# Substitutions in a minibinder against a tetratricopeptide repeat protein

The target was a tetratricopeptide repeat protein from Comamonadaceae.

Target sequence: MDPRAQKEAQLTEALNAYAEGQFDEAIVKLTPLADAPELPLTLQIKARKFMAFSHCAAGRPRPCRQQFELALEQDPTFQLTEAEKGHPVWGREFINARNAARSKRNTRKTS

Starting binder sequence: SVRELVEEARKHVAKILKDGVEAEELPYEILKEAREIIGEAVERILREADEEAYRDPEFRRDLRGLINALIMLKYAVRVKERAMQ

The two are predicted to dock like this:
């Protein structure tokens, strides 16, 4: 079986665990996918986004924010959808993560 | 029972979001129906849950997940409706 196809199937399984409300299971399954070289960057970022969502849904806002920060390090153009930005928990954590990432880039620029 | 209401609502959310579908990717009519069904279920759960239900950490986690899903459905419907104007 194609290694990329294997990782995509694993991603589908992980996202279904998230949809079922099995947030810790989803995180375990998503962790090896979030930086898997077999997956395109877009799918790596999707894995990190849903790790963040899972942490936030489980009541863990700091790990939620940390995953958003990691996603922004992997892809500085990463954005939530309009509906996702409206969410009162992970919308706020994403704003905080984006602000932290901007501060890092600004510090590097002012050298 | 309240646990049965929670389990039924969780099954519905899982069916709607199957295969990693993001809420905004769903057709408008599907989102509207899901919002109504999950919204009614959450209202009943909140109305009927007692102190005993809230002592169960699994119930609290499941309810939090349902409320998060309902919020996503509400905002997805809002975005679709704005795009149709």
């Amino acid at each position: 079986m194609d290694p990329r196809a294997q990782k995509e199937a694993q991603l589908t399984e992980a996202l279904n665990a998230y949809a079922e409300g099995q947030f810790d299971e989803a995180i375990v399954k998503l962790t090896p996918l979030a930086d898997a070289p077999e997956l395109p960057l877009t799918l790596q970022i999707k894995a990190r986004k849903f790790m963040a969502f899972s942490h936030c849904a489980a009541g863990r806002p700091r790990p939620c924010r940390q995953q958003f920060e990691l996603a922004l390090e992997q892809d500085p153009t990463f954005q939530l959808t309009e509906a996702e930005k409206g969410h009162p928990v992970w919308g706020r954590e994403f704003i905080n993560a984006r602000n932290a990432a901007r501060s890092k880039r600004n510090t590097r620029k002012t050298s | 029972s309240v646990r049965e209401l929670v389990e039924e609502a969780r099954k519905h959310v899982a069916k709607i979001l199957k295969d990693g579908v993001e809420a905004e990717e769903l057709p408008y009519e599907i989102l509207k129906e899901a919002r109504e069904i999950i919204g009614e279920a959450v209202e009943r759960i909140l109305r009927e849950a007692d102190e005993e239900a809230y002592r169960d950490p699994e119930f609290r986690r499941d309810l939090r997940g349902l409320i998060n899903a309902l919020i996503m459905l509400k905002y997805a419907v809002r975005v679709k409706e704005r795009a149709m104007q």

All structures and changes in binding described here were predictions, not measurements.

## N68F

Relative to the starting sequence, N68F made the predicted interaction stronger. On binder helix 4, N68 had hydrogen-bonded to target H87 and rested against W90. The phenylalanine ring gave up that bond but reached target C56, A57, H87, V89 and W90, suggesting that this largely nonpolar patch preferred a hydrophobic partner. This variant became the parent sequence.

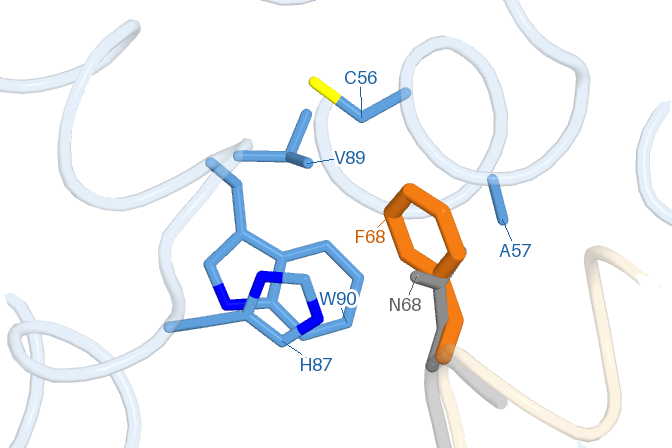
N68F, with the old side chain in gray, the new one in orange, and target C56, A57, H87, V89 and W90 in blue. Throughout, dashed lines are the polar contacts of just the one model drawn; some don't hold up in repeat predictions, and the text doesn't count them.

## R64M and R82H

When R64M and R82H went into helix 4, predicted affinity fell. Binder R64 had lain against target A57, A58 and G59, while binder R82 formed a salt bridge with target E82. The variant could not be placed reliably, and neither substitution could be blamed alone. Both were dropped.

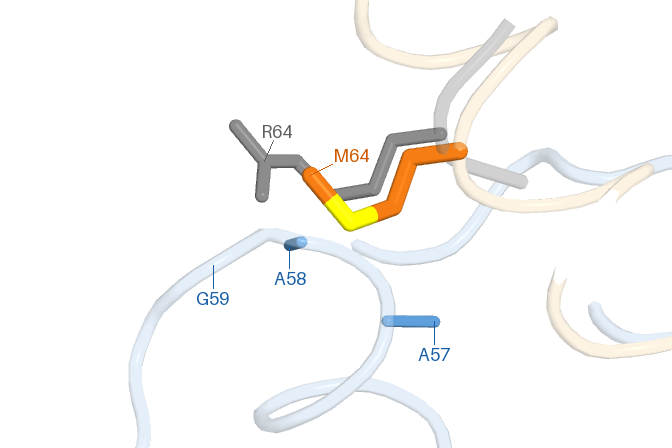
R64M beside target A57, A58 and G59.

## A14Y

A14Y was flagged as making little difference to predicted affinity. On helix 1, alanine had touched target E20, and tyrosine extended that contact to N16 and A19. The wider footprint brought no evident benefit, so A14 stayed.

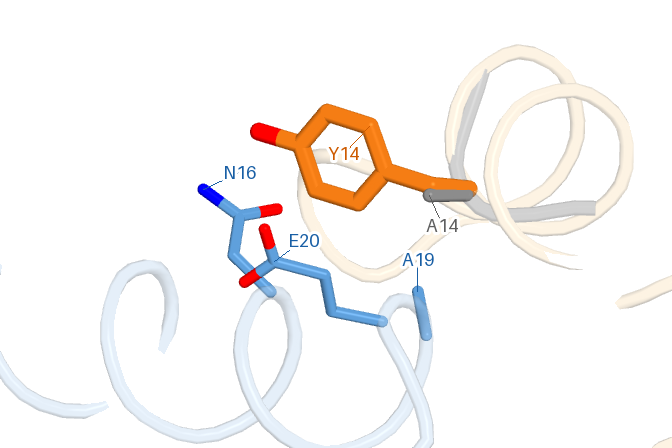
A14Y beside target N16, A19 and E20.

## F68D

As far as predicted binding went, F68D was strongly detrimental. The ring had covered the patch around target V89 and W90, and with aspartate no dependable binding mode emerged. Burying a charge there probably cost too much in lost hydration. F68 was kept.

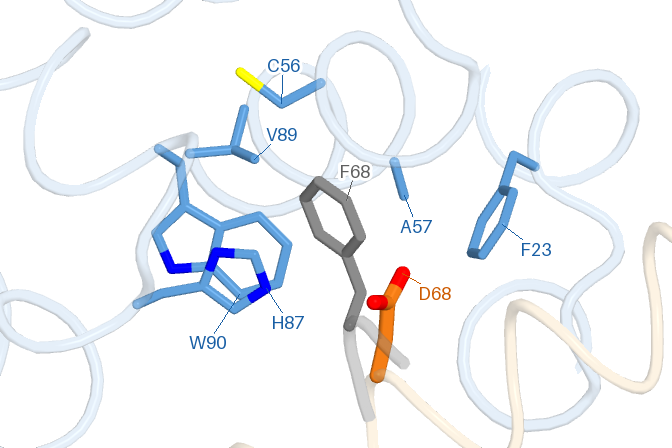
F68D with target F23, C56, A57, H87, V89 and W90.

## L17I and G20L

Relative to the parent sequence, L17I with G20L made the modelled interaction neither stronger nor weaker. On helix 1, L17 had grazed target N16 and A19, whereas isoleucine settled against Y18 and A19. In the following binder loop, position 20 lost its backbone hydrogen bond to target K46.

Nearby, binder V21 gained contact with target L15 and F50, but binder D19 lost its hold on target T12 and N16, and binder E22 its salt bridge to target K49. Added packing may have offset the lost polar bonds. Neither substitution was retained.

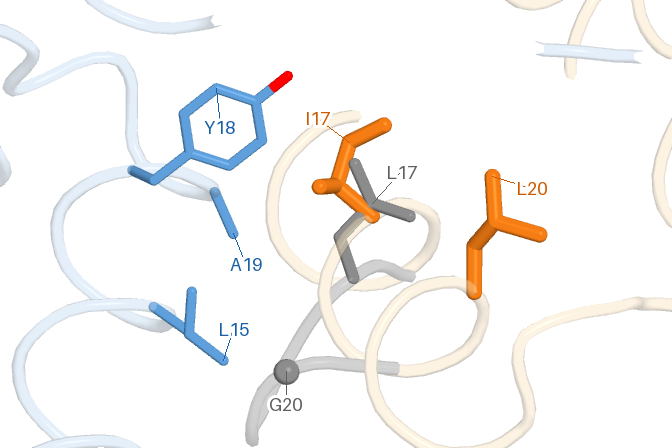
L17I and G20L with target L15, Y18 and A19.

## G20V

With G20V in the binder loop, predicted affinity fell sharply. Glycine's backbone had bonded to target K46, and the variant found no convincing placement. Valine branches close to the backbone and may have strained the loop more than leucine, which had been tolerated alongside L17I. G20 stayed.

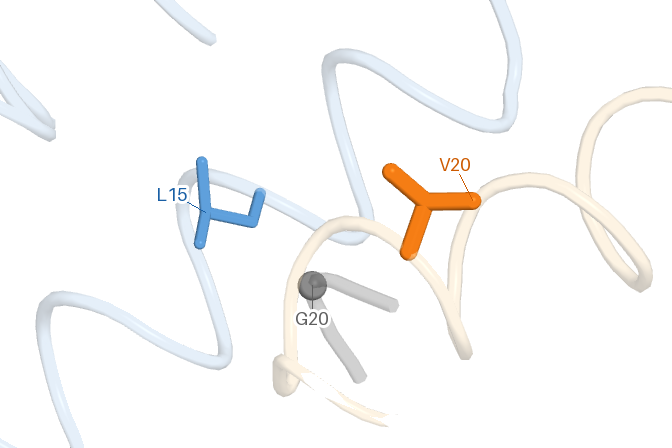
G20V, laid onto the parent's pose, near target L15.

## R10S

R10S was flagged for a large predicted loss of affinity. From helix 1, arginine had hydrogen-bonded to the backbone of target E20; with serine, the binder's position became uncertain. A long, positive side chain may have mattered beside this acidic residue. The parent sequence stood.

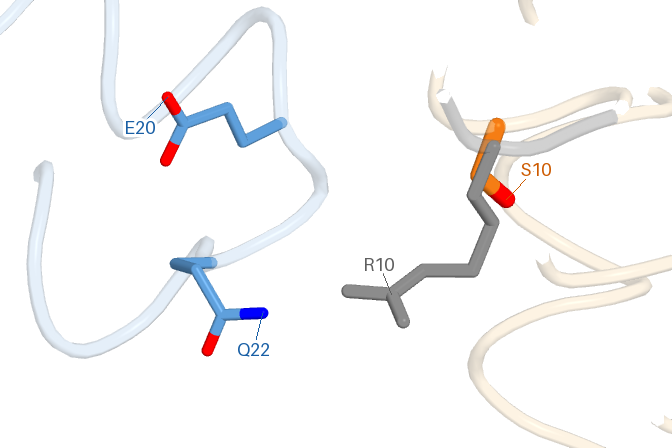
R10S near target E20 and Q22.

## R64F

For predicted binding, R64F was highly detrimental. Arginine had run along target A57, A58 and G59, and phenylalanine yielded no trustworthy complex. A rigid ring without hydrogen-bond donors may have been a poor match for the end of this target helix. R64 remained.

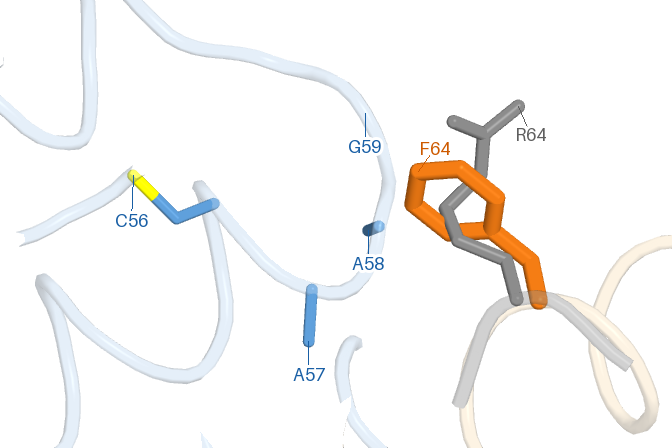
R64F beside target C56, A57, A58 and G59.

## A14P and R82K

Compared with the parent sequence, A14P with R82K made the predicted interaction much weaker. Binder A14 had touched target E20, and binder R82 had paired with target E82. No reliable structure showed what replaced those contacts. Proline could have disrupted helix 1, but its effect was not isolated. Both were discarded.

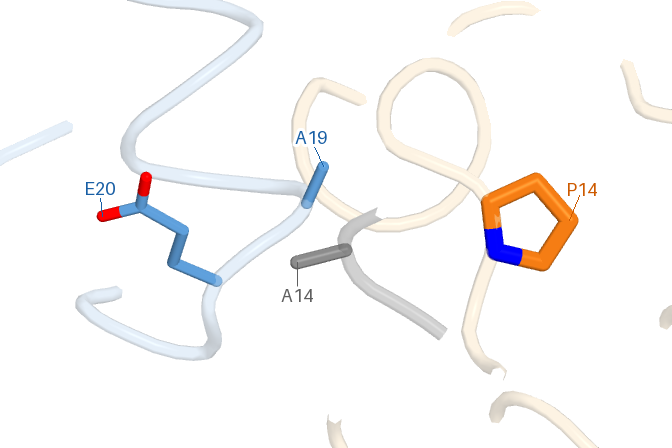
A14P, superimposed on the parent's pose, near target A19 and E20.

## V13R

When V13R was put into helix 1, predicted affinity rose. Valine had only brushed target A19, whereas arginine hydrogen-bonded to its backbone. Binder F68 also gained a backbone hydrogen bond to target H87. Arginine's reach and donor groups probably let it use a carbonyl that valine could not. V13R joined the parent sequence.

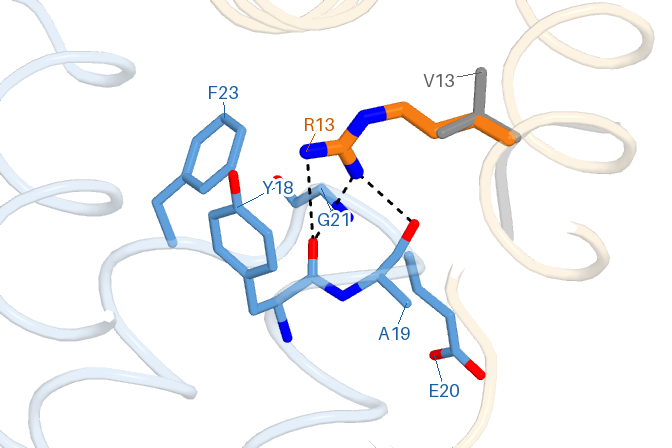
V13R with target Y18, A19, E20, G21 and F23.

## Y75N

Y75N was flagged for a large predicted gain in affinity. On helix 4, tyrosine had leaned on target A83 and G86 and hydrogen-bonded to the G86 backbone. Asparagine bonded to the backbones of both while still touching A83.

Binder R64 also gained hydrogen bonds to the backbones of target C56 and A57, although it left A58, and binder F68 lost its backbone bond. The smaller amide may have let the helix seat more favorably. Y75N was carried forward.

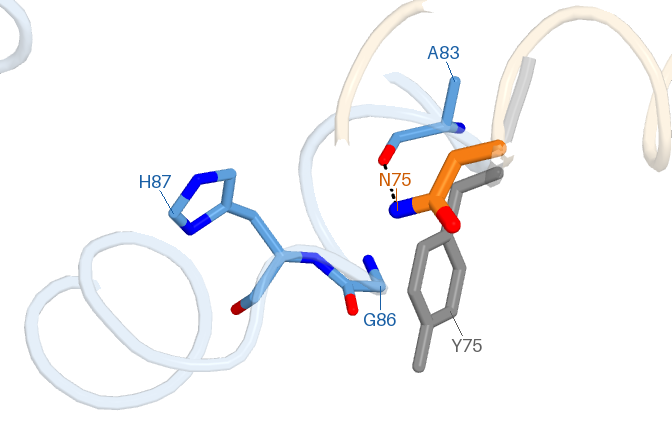
Y75N beside target A83, G86 and H87.

## G20S and I71R

In terms of predicted binding, G20S with I71R was very detrimental. The loop glycine had bonded to target K46, and I71 on helix 4 had covered target H87 and P88. The variant had no well-defined placement. Either altered loop geometry or a charge at a packing site could have been responsible, and neither change was kept.

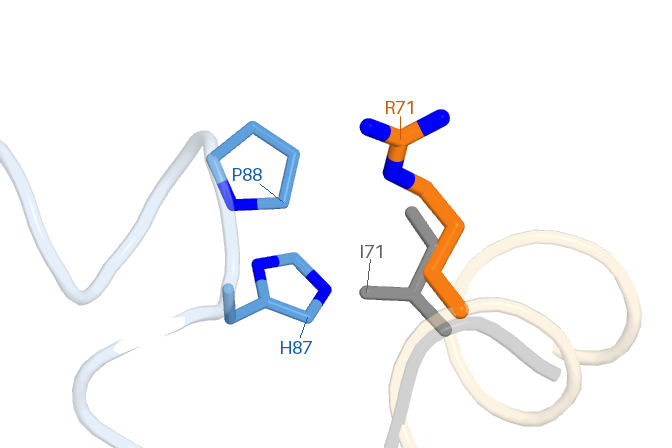
I71R beside target H87 and P88.

## V79T

Relative to the parent sequence, V79T made the computed interaction far weaker. On helix 4, valine had nestled against target E82 and A83, which threonine scarcely reached. Binder R64 also lost its bonds to the target backbone. The two side chains are similar in size, so exchanging a methyl for a hydroxyl apparently loosened a useful nonpolar contact. V79 stayed.

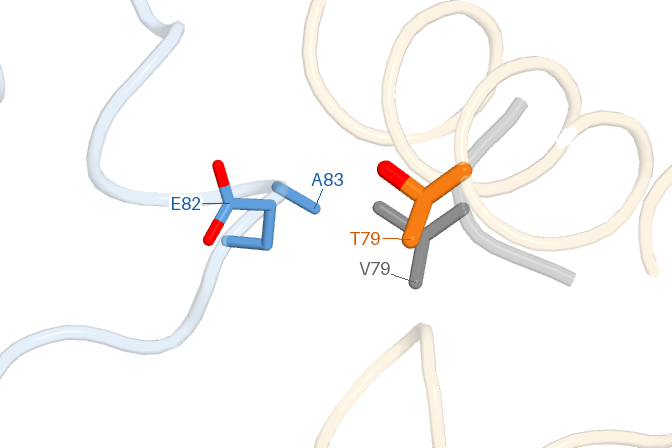
V79T beside target E82 and A83.

## D19E and N75H

When D19E and N75H entered the binder, predicted affinity dropped steeply. Loop residue D19 had touched target T12 and bonded to N16 through both backbone and side chain; the longer glutamate made no lasting contact. H75 kept the hydrogen bond to target G86 but lost that to A83. Binder G20 and R64 lost their hydrogen bonds too. Both sites may have needed short side chains, though their effects were not separated. The pair was rejected.

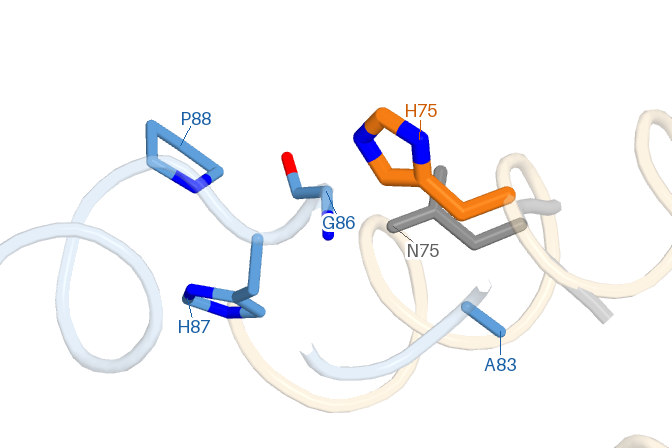
N75H with target A83, G86, H87 and P88.

## R64E

R64E was flagged for a severe loss of predicted affinity. Arginine had bonded to the backbones of target C56 and A57, while glutamate only skimmed A57. Binder M72 also lost contact with target H87 and W90. Carbonyls exposed at a helix end tend to favor positive donors, which could explain why no replacement for R64 fared well. Arginine was retained.

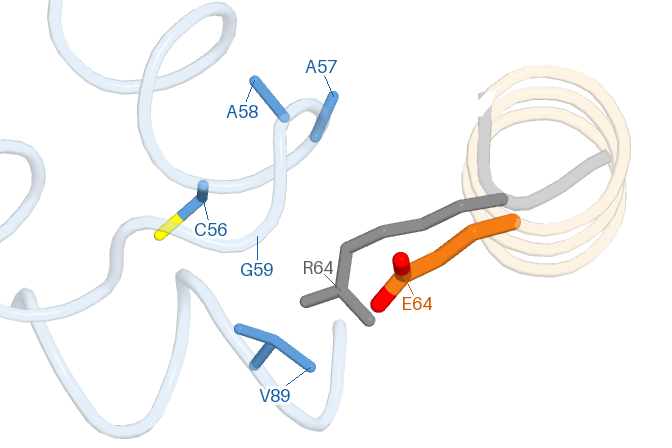
R64E with target C56, A57, A58, G59 and V89.

## E22A and R82K

As far as modelled binding went, E22A with R82K was detrimental. Alanine removed the loop's salt bridge to target K49, and binder G20 lost its bond to target K46. Binder R82 had by now only grazed target E82, and lysine made no stable contact. The loop losses were a plausible but unproven cause. Neither substitution was adopted.

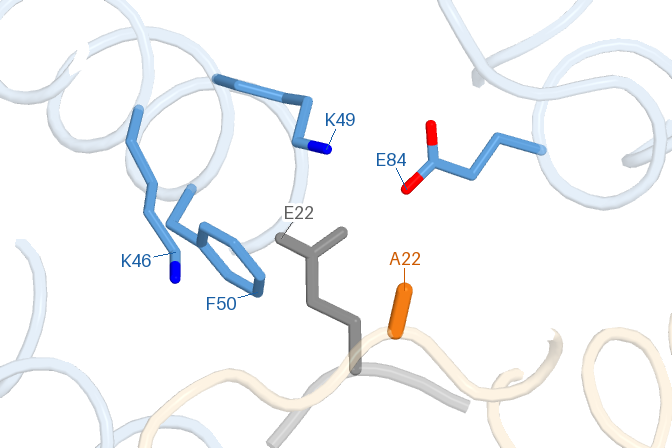
E22A with target K46, K49, F50 and E84.

## F68V and I71L

Against the parent sequence, F68V with I71L left the predicted interaction about as strong. Valine covered less of the nonpolar patch, retaining target A57 and W90, but added a backbone hydrogen bond to H87. Leucine touched target H87 and P88 as isoleucine had. This stretch of helix 4 seemed to accept another hydrophobic pairing, but the parent sequence was unchanged.

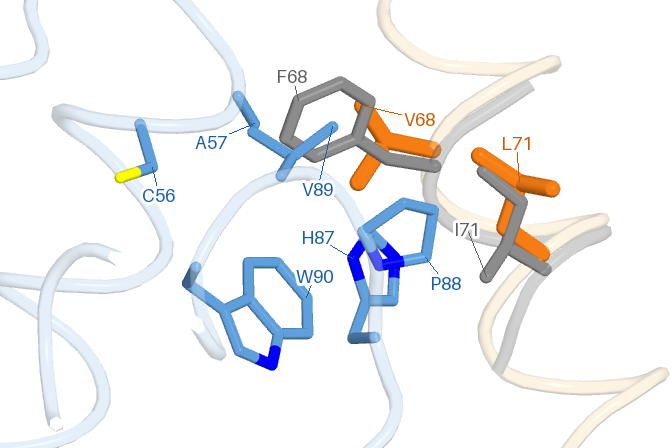
F68V and I71L with target C56, A57, H87, P88, V89 and W90.

## R10K and A69F

When R10K and A69F were introduced, predicted affinity rose. Lysine gave up arginine's bond to the backbone of target E20 and only brushed A19 and E20. Position 69, on helix 4, made no persistent target contact before or after. Binder R64 regained contact with target A58 but lost its hydrogen bonds, and binder R13 lost one to target E20. These contacts did not explain the gain, and neither substitution could be credited alone. Both were kept.

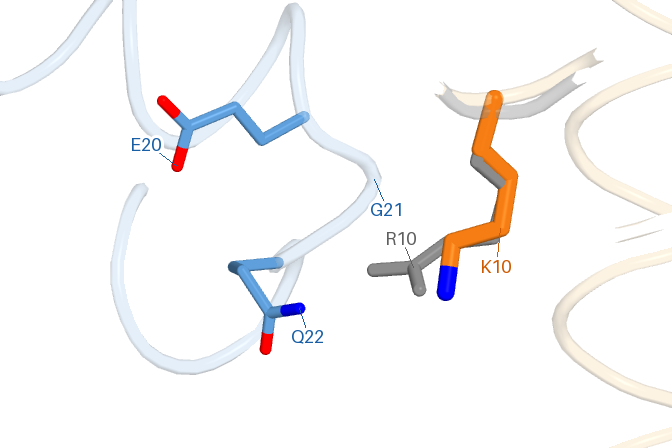
R10K near target E20, G21 and Q22.

## The resulting design

The best design carried R10K, V13R, N68F, A69F and Y75N, and was predicted to bind far better than the start, with a confidently modelled interface.

Final binder sequence: SVRELVEEAKKHRAKILKDGVEAEELPYEILKEAREIIGEAVERILREADEEAYRDPEFRRDLRGLIFFLIMLKNAVRVKERAMQ

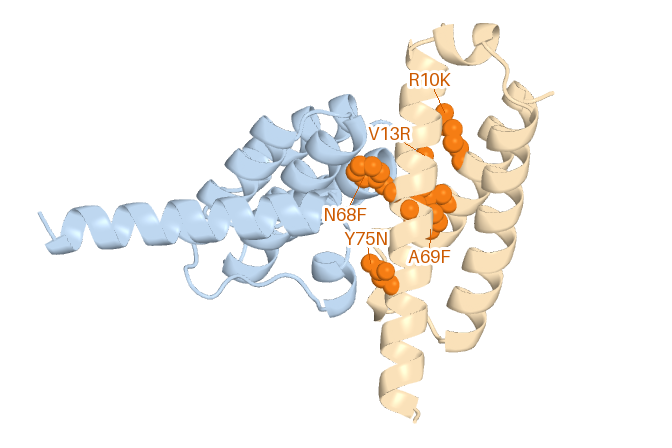
The final complex, with the target in pale blue, the binder in pale orange and the substituted side chains as orange spheres.

## What this target wants from a binder

Along binder helix 4, the predictions favored hydrophobic residues at 68 and 71, facing the patch around target H87, P88 and W90, with M72 packed alongside. They also favored asparagine at 75 for bonding to the backbones of target A83 and G86, nonpolar valine at 79, and arginine at 64 beside target A57.

On binder helix 1, they favored arginine at 13, reaching the backbone of target A19, and a long, positive residue at 10. In the binder loop, the best model retained D19, G20 and E22, which engaged target N16, K46 and K49.

The predictions argued against acidic residues at binder positions 64 and 68, phenylalanine at 64, serine at 10, valine at 20 and threonine at 79. Proline at 14 and arginine at 71 also looked risky, although each was tried only alongside another substitution.